An arginine stood at one edge of the target's binding site, a positive charge beside a patch of phenylalanine and leucine. Our target was a CdiI immunity protein domain-containing protein from Cellulosimicrobium, and our binder was an 87-residue helical minibinder. Every structure and outcome here came from a model, so treat them as plausible predictions that nobody has measured.

Target sequence: MTTHHSLDAFFGSFFHQDWEEDYGSPAGALARFLDLVGPSRYDGLVDEIDSTLDRYRSDEQVVEWINGRLHAELYREAVGMPLRDWLLVVRGEVTARITASDLDGP

Starting binder: MSEEERERAEDRETILKIVELYEDRFHLVLSRAEAGTLTREQSRAIFESMPRHSQRVLIRRRGVDPGSPAGFARAVRAALDLYDRAQ

Predicted starting complex, target first:
């Protein structure tokens, strides 16, 4: 049973109408979110992203989920790519943080 | 549905989402408030780290005063109670 909806909370909380003043960029918002939730939640986030990509197979569906259902204001113009592609960027950043943690440990 | 009902429902969702992200920090707030060790600086730092919209919703719906540790702890308790009921 999933007890975490971290991805829903990220998009629904961080990308309100004033989010650029808070974070400067989508990458800035992502960094703040990953710092907030911490490494213990990164594997779960990868699973959430994979489930989301499997459920929403078109950019239109991802846009409707993020901006329609979650009431975010995150648009293609701000990320520079379709939002579904940006989910892959997010997944890559989470994976990179997992890998960096593994390399630091003996 | 009226505009007021929509706003209330959206504000509820905002509170649930911020609790999902801040659950550990909110429990720390409660623990320190119960011990009498929650400072104004600590409560303000946690409150101000939240998205600005979440801050506004907490002020509107929970009466948060970030300069009042006791007031912030009461609002945090109410938010956690709402979250627990929604699970």
């Amino acid at each position: 049973m999933t007890t975490h909806h971290s991805l829903d909370a990220f998009f629904g909380s961080f990308f309100h109408q004033d989010w650029e003043e808070d974070y400067g960029s989508p990458a800035g918002a992502l960094a703040r979110f990953l710092d907030l939730v911490g490494p213990s939640r990164y594997d779960g986030l990868v699973d959430e992203i994979d489930s989301t990509l499997d459920r929403y197979r078109s950019d239109e569906q991802v846009v409707e989920w993020i901006n329609g259902r979650l009431h975010a204001e995150l648009y293609r113009e701000a990320v520079g790519m379709p939002l579904r592609d940006w989910l892959l960027v997010v997944r890559g950043e989470v994976t990179a943080r997992i890998t960096a943690s593994d390399l630091d440990g003996p | 549905m009226s505009e007021e009902e929509r706003e209330r429902a959206e504000d509820r969702e905002t509170i649930l989402k911020i609790v999902e992200l801040y659950e550990d920090r909110f429990h720390l707030v409660l623990s320190r408030a119960e011990a009498g060790t929650l400072t104004r600086e600590q409560s303000r730092a946690i409150f101000e780290s939240m998205p600005r919209h979440s801050q506004r919703v907490l002020i509107r719906r929970r009466g948060v005063d970030p300069g009042s540790p006791a007031g912030f702890a009461r609002a945090v308790r109410a938010a956690l109670d709402l979250y627990d009921r929604a699970q």

That arginine was the target's R41, and the binder's E20 paired with it. Binder L21 lay in the hydrophobic patch, with Y22 and R25 against target L36. Further along, binder R52 and R56 met the target's acidic D18, E21 and D22. Each mutant was built on the best design so far, our working design, and compared with it.

## L21D, P51L and R52Q

We began with three edits. Binder L21, in helix 1, rested against target A9, F14, F33 and L36. P51, in a loop, lay on S13 and F14, and R52, in helix 3, formed salt bridges with E21 and D22.

The predicted binding call was a large loss, and the starting design stayed. The model could not place this mutant reliably. Burying a carboxylate and removing salt bridges both seem costly, but we could not divide the blame.

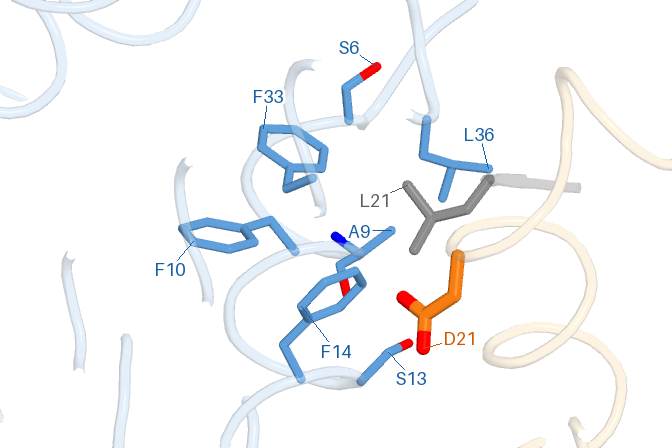
L21D laid onto the earlier pose near target A9, F14, F33 and L36, with the old side chain gray, the new one orange and target residues blue. The close-ups each come from a single predicted structure, whose polar contacts are dashed; only those that persist from model to model count as bonds in the text.

## K17R

Binder K17, in helix 1, touched target A9 and G12. When we examined K17R, the result was a predicted gain in binding, and it became the working design. Arginine kept the positive charge and the same two partners, so the contacts did not explain the improvement.

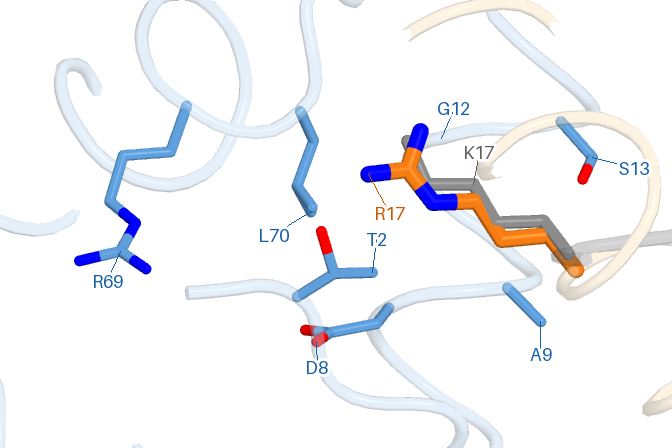
K17R near target D8, A9, G12 and S13.

## E20D and A33M

Both edits fell in helix 1. Binder E20 touched target H4, H5 and A9, and held R41 through a salt bridge and a backbone hydrogen bond. A33 had no lasting target contact.

The computed verdict was strongly detrimental, and we kept neither edit. No dependable pose emerged. Aspartate's shorter reach or methionine's bulk could have been responsible.

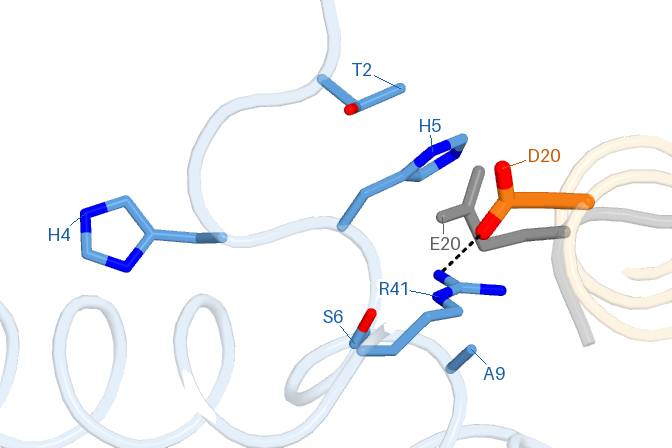
E20D near target H4, H5, A9 and R41.

## E7Q and E20D

Here the shortening of E20, partner of target H4, H5, A9 and R41, came with an edit at E7, a helix 1 residue without steady target contact.

The binder was predicted to bind worse, so the working design stood. D20 kept both links to R41 but lost H4, H5 and A9, while binder R52 gained contact with D18. Q7 stayed clear. Aspartate probably preserved the charge without filling the space.

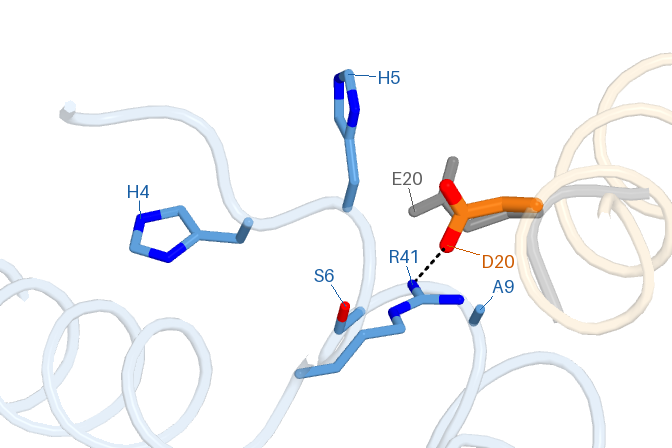
E20D beside target H4, H5, S6, A9 and R41.

## S49E and S54N

Binder S49, in helix 2, made a backbone hydrogen bond with target R32. S54, in helix 3, only grazed S13.

The call was a large predicted loss, and both edits were dropped. Glutamate near an arginine might sound attractive, but the model settled on no trustworthy arrangement, leaving us no contacts to interpret.

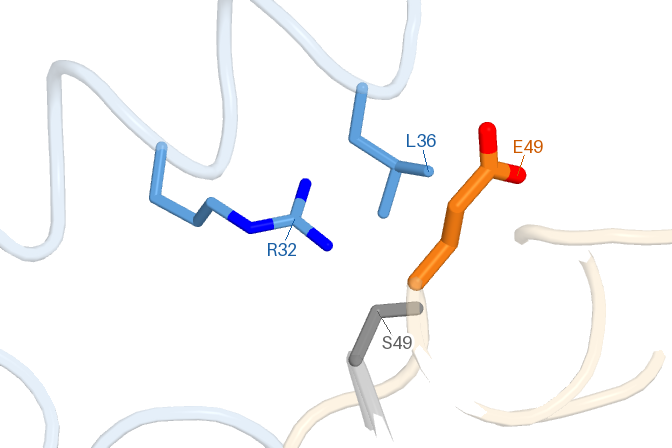
S49E near target R32 and L36.

## S49E, S54N and R85A

The same edits, beside target R32 and S13, now came with R85A in helix 4, where the arginine had no regular target partner.

Modelled binding fell far below the working design, which stayed. E49 kept the backbone bond without gaining a salt bridge, N54 still grazed S13, and A85 remained clear. Binder R25 lost its packing against L36, hinting at a disturbance nearby.

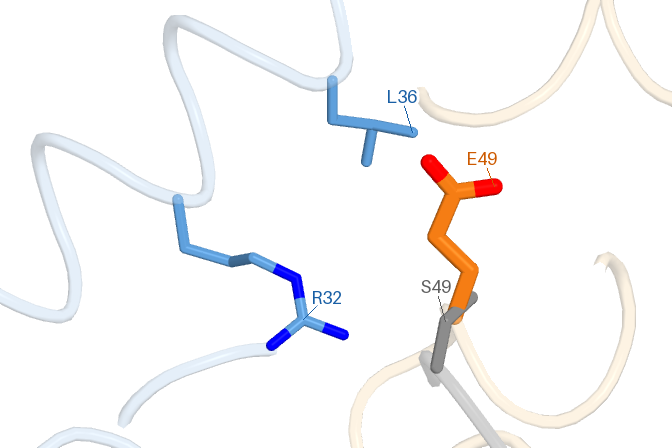
S49E with target R32 and L36.

## R17Y, E20R and R25Q

All three edits lay in helix 1. Binder R17 touched target A9 and G12, E20 paired with R41, and R25 lay against L36 and hydrogen-bonded to its backbone.

The predicted verdict was heavily unfavorable, and nothing was kept. The mutant's position was too uncertain to read. Putting a positive charge opposite R41 was an obvious suspect, though not an isolated one.

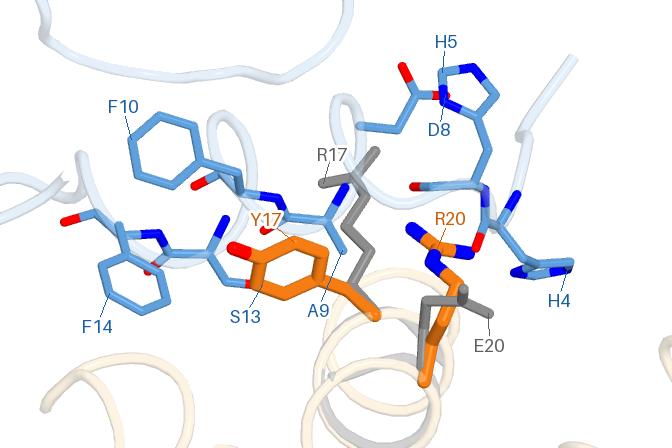
E20R and R17Y laid onto the earlier pose near target H4, H5, A9 and S13.

## L16Y, R25S and A86D

In helix 1, binder L16 leaned on target H4 and R25 held L36. A86, in helix 4, brushed H4.

This binder was expected to bind far worse and was set aside. The pose shifted, and none of the new residues kept a steady contact. Binder E20 lost its R41 salt bridge, and R52 its packing against D22. Losing support at both H4 and L36 may have let the binder slide.

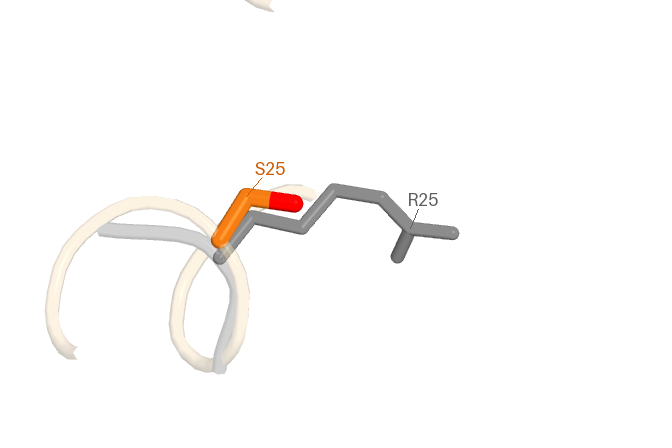
R25S with the old binder laid onto the new pose and no target residue close enough to draw.

## R17N, R40A and I59V

Binder R17 touched target A9 and G12. R40, in helix 2, and I59, in helix 3, had no consistent target contacts.

The binding call was a predicted gain, and all three edits entered the working design. N17 touched only A9, while A40 and V59 stayed off the target. The contacts offered no explanation, though a positive charge at 17 appeared dispensable.

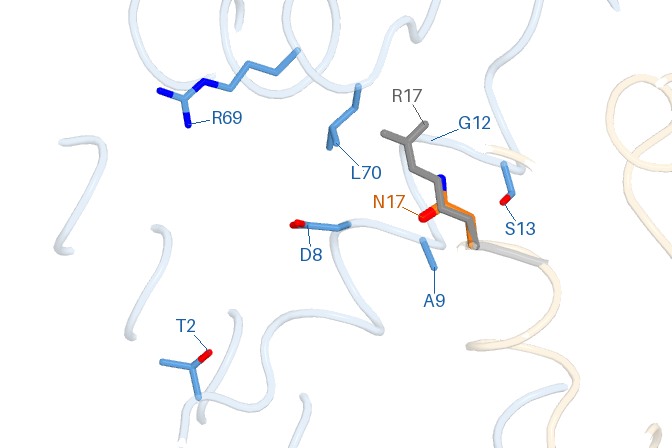
R17N near target A9, G12 and S13.

## S54E and Q87Y

Binder S54 just reached target S13, and Q87, at the chain's end, just reached H5.

The result was a steep drop in predicted binding, so we kept the working design. No reliable complex formed in the model. An extra negative charge near the target's acidic stretch may have hurt, but the tyrosine could also have contributed.

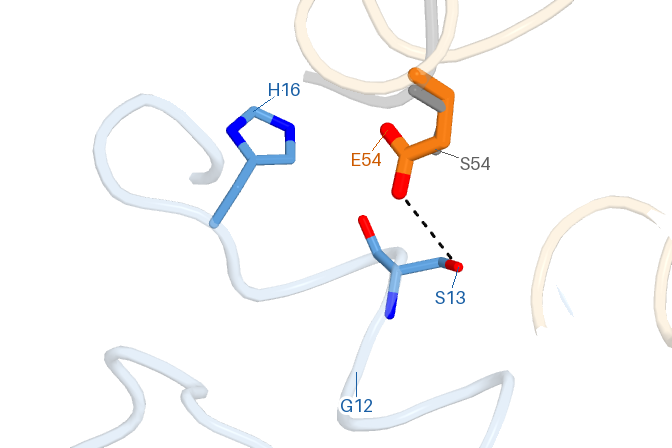
S54E near target G12, S13 and H16.

## S54N

Next came S54N alone, at that same light contact with target S13. The computed verdict was beneficial, and we carried it forward.

N54 still only skimmed S13, but binder E20 gained packing against H4 and hydrogen bonds to H4 and the H5 backbone. The neutral amide may have subtly reseated the binder. This also cast suspicion on S49E in the earlier pairings, although the background had since changed.

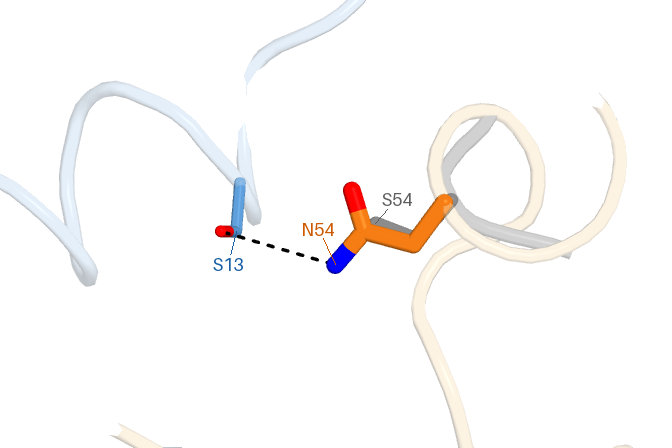
S54N beside target S13.

## E10W and H53S

Binder E10, in helix 1, touched target H71, and H53, in helix 3, rested on H16.

The binder ended up far weaker in the prediction, and neither edit survived. Both contacts vanished and the pose moved. Binder E20 lost its H5 backbone bond, R25 its L36 packing, and R52 its salt bridge with E21. Serine was probably too small to replace the ring, though tryptophan's bulk may also have mattered.

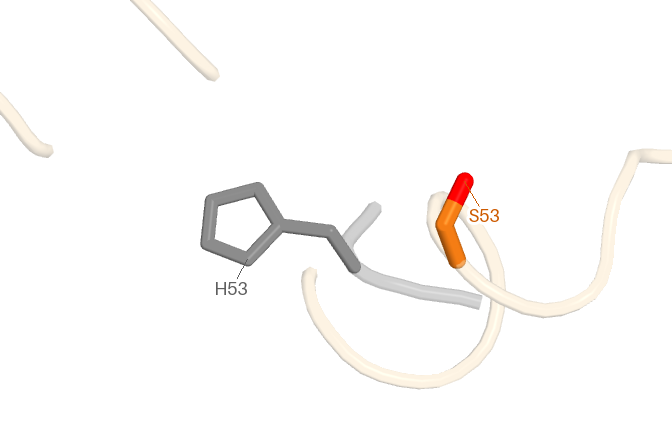
H53S with the old binder laid onto the new pose and no target residue close enough to draw.

## L28E and R56P

Binder L28, in helix 1, had no steady target contact. R56, in helix 3, formed a salt bridge with target D18.

The predicted call was a gain, and both edits joined the working design. Neither new residue held the target, but binder H53 now hydrogen-bonded to D18. Binder E10 lost H71, and R25 lost its bond to the L36 backbone. Proline usually strains a helix, yet removing the arginine may have freed D18 for histidine. We could not credit either edit alone.

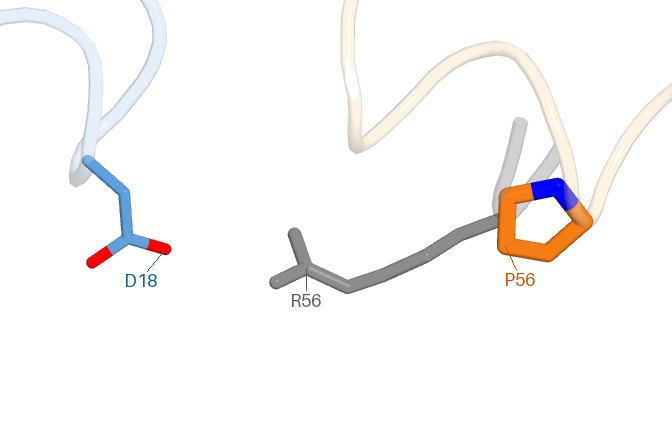
R56P near target D18.

## E20D

By now binder E20 hydrogen-bonded to target H4, S6 and the H5 backbone, touched those residues and A9, and held R41. We examined E20D alone, and predicted binding fell far short of the working design, so glutamate stayed.

D20 kept its backbone bonds with H5 and R41 and its packing against H4 and H5. It lost the salt bridge, the H4 hydrogen bond, and all contact with S6 and A9. New contacts from binder E23 to H4 and Y83 to T2 did not compensate. One methylene of reach seems to have mattered greatly.

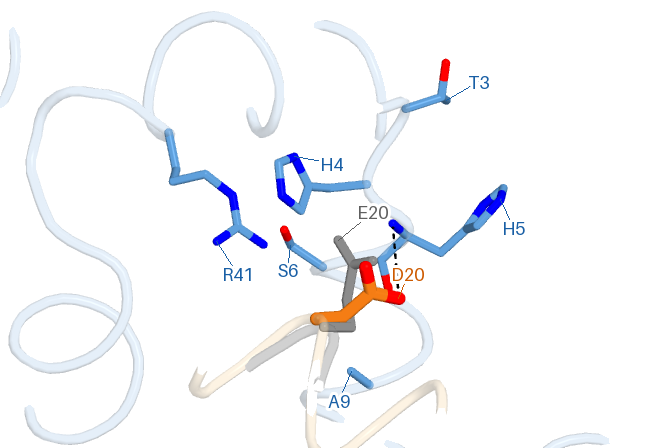
E20D among target H4, H5, S6, A9 and R41.

## F26L

Binder F26, in helix 1, made no sustained contact with the target. The modelled verdict on F26L was severely detrimental, and phenylalanine stayed.

L26 was also clear of the target, and binder R25 even regained its L36 backbone bond. The interface did not explain the loss. Perhaps the ring supported the binder's own fold.

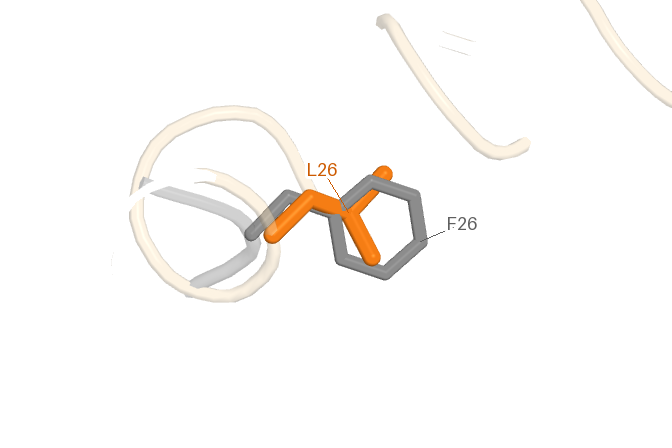
F26L, with no target residue close enough to draw.

## H53F

Binder H53 lay against target H16 and hydrogen-bonded to D18. As for H53F, it was predicted to bind worse, and we retained histidine.

F53 touched H16 and Q17 but made no bond to D18, and binder R52 lost its packing there. Phenylalanine offered a ring without a hydrogen-bond donor, which probably suited this acidic spot less well.

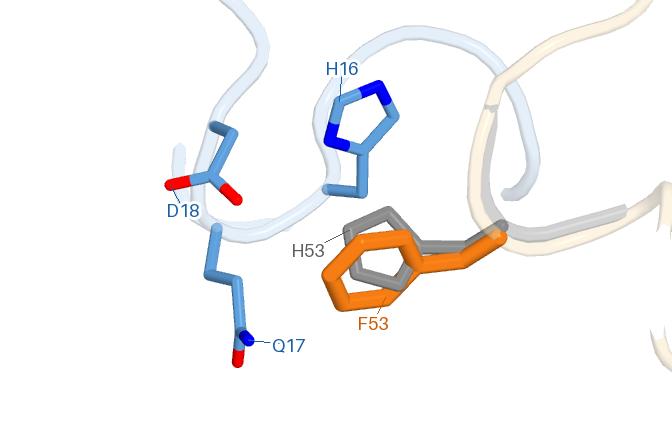
H53F near target H16, Q17 and D18.

## E23G, F26L and L38F

Binder E23, in helix 1, lightly touched target H4 and R41. Neither F26 nor the loop residue L38 had a steady target partner.

The call was a large predicted loss, leaving the working design unchanged. The model found no convincing placement. F26L had already been costly alone, and glycine may have loosened the helix further.

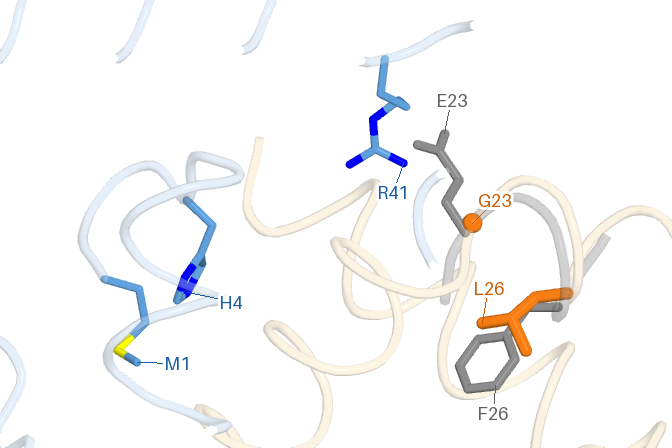
E23G and F26L with target M1, H4 and R41.

## What the target wants

The best design carried K17N, L28E, R40A, S54N, R56P and I59V. It was predicted to bind far better than the start, with a confidently modelled interface.

Final binder: MSEEERERAEDRETILNIVELYEDRFHEVLSRAEAGTLTAEQSRAIFESMPRHNQPVLVRRRGVDPGSPAGFARAVRAALDLYDRAQ

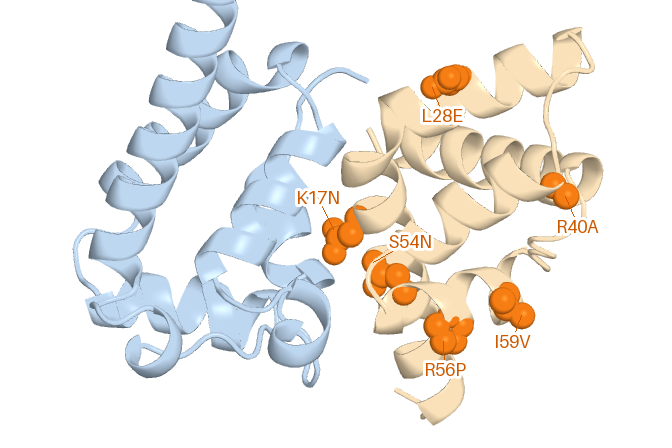
The final complex, with the target pale blue, the binder pale orange and side chains that differ from the start as orange spheres.

The predictions favored glutamate at binder position 20, long enough to bridge target R41 and the H4 to S6 stretch. They favored histidine at 53, meeting H16 and D18, and asparagine at 54, which finally hydrogen-bonded to S13. Asparagine at 17 sufficed beside A9.

Other supports were never changed alone, so their case is less direct. Binder L21 supplied a hydrophobic side chain for target A9, F14, F33 and L36, while Y22 and R25 covered L36. S49 made a backbone bond with R32, P51 lay on S13 and F14, and R52 brought positive charge to D18, E21 and D22.

The predictions argued against shortening binder E20, removing the polar ring at 53, or trimming F26, even though it did not hold the target. More tentatively, they discouraged a positive charge at 20, acids at 21, 49 or 54, and shorter side chains at 25.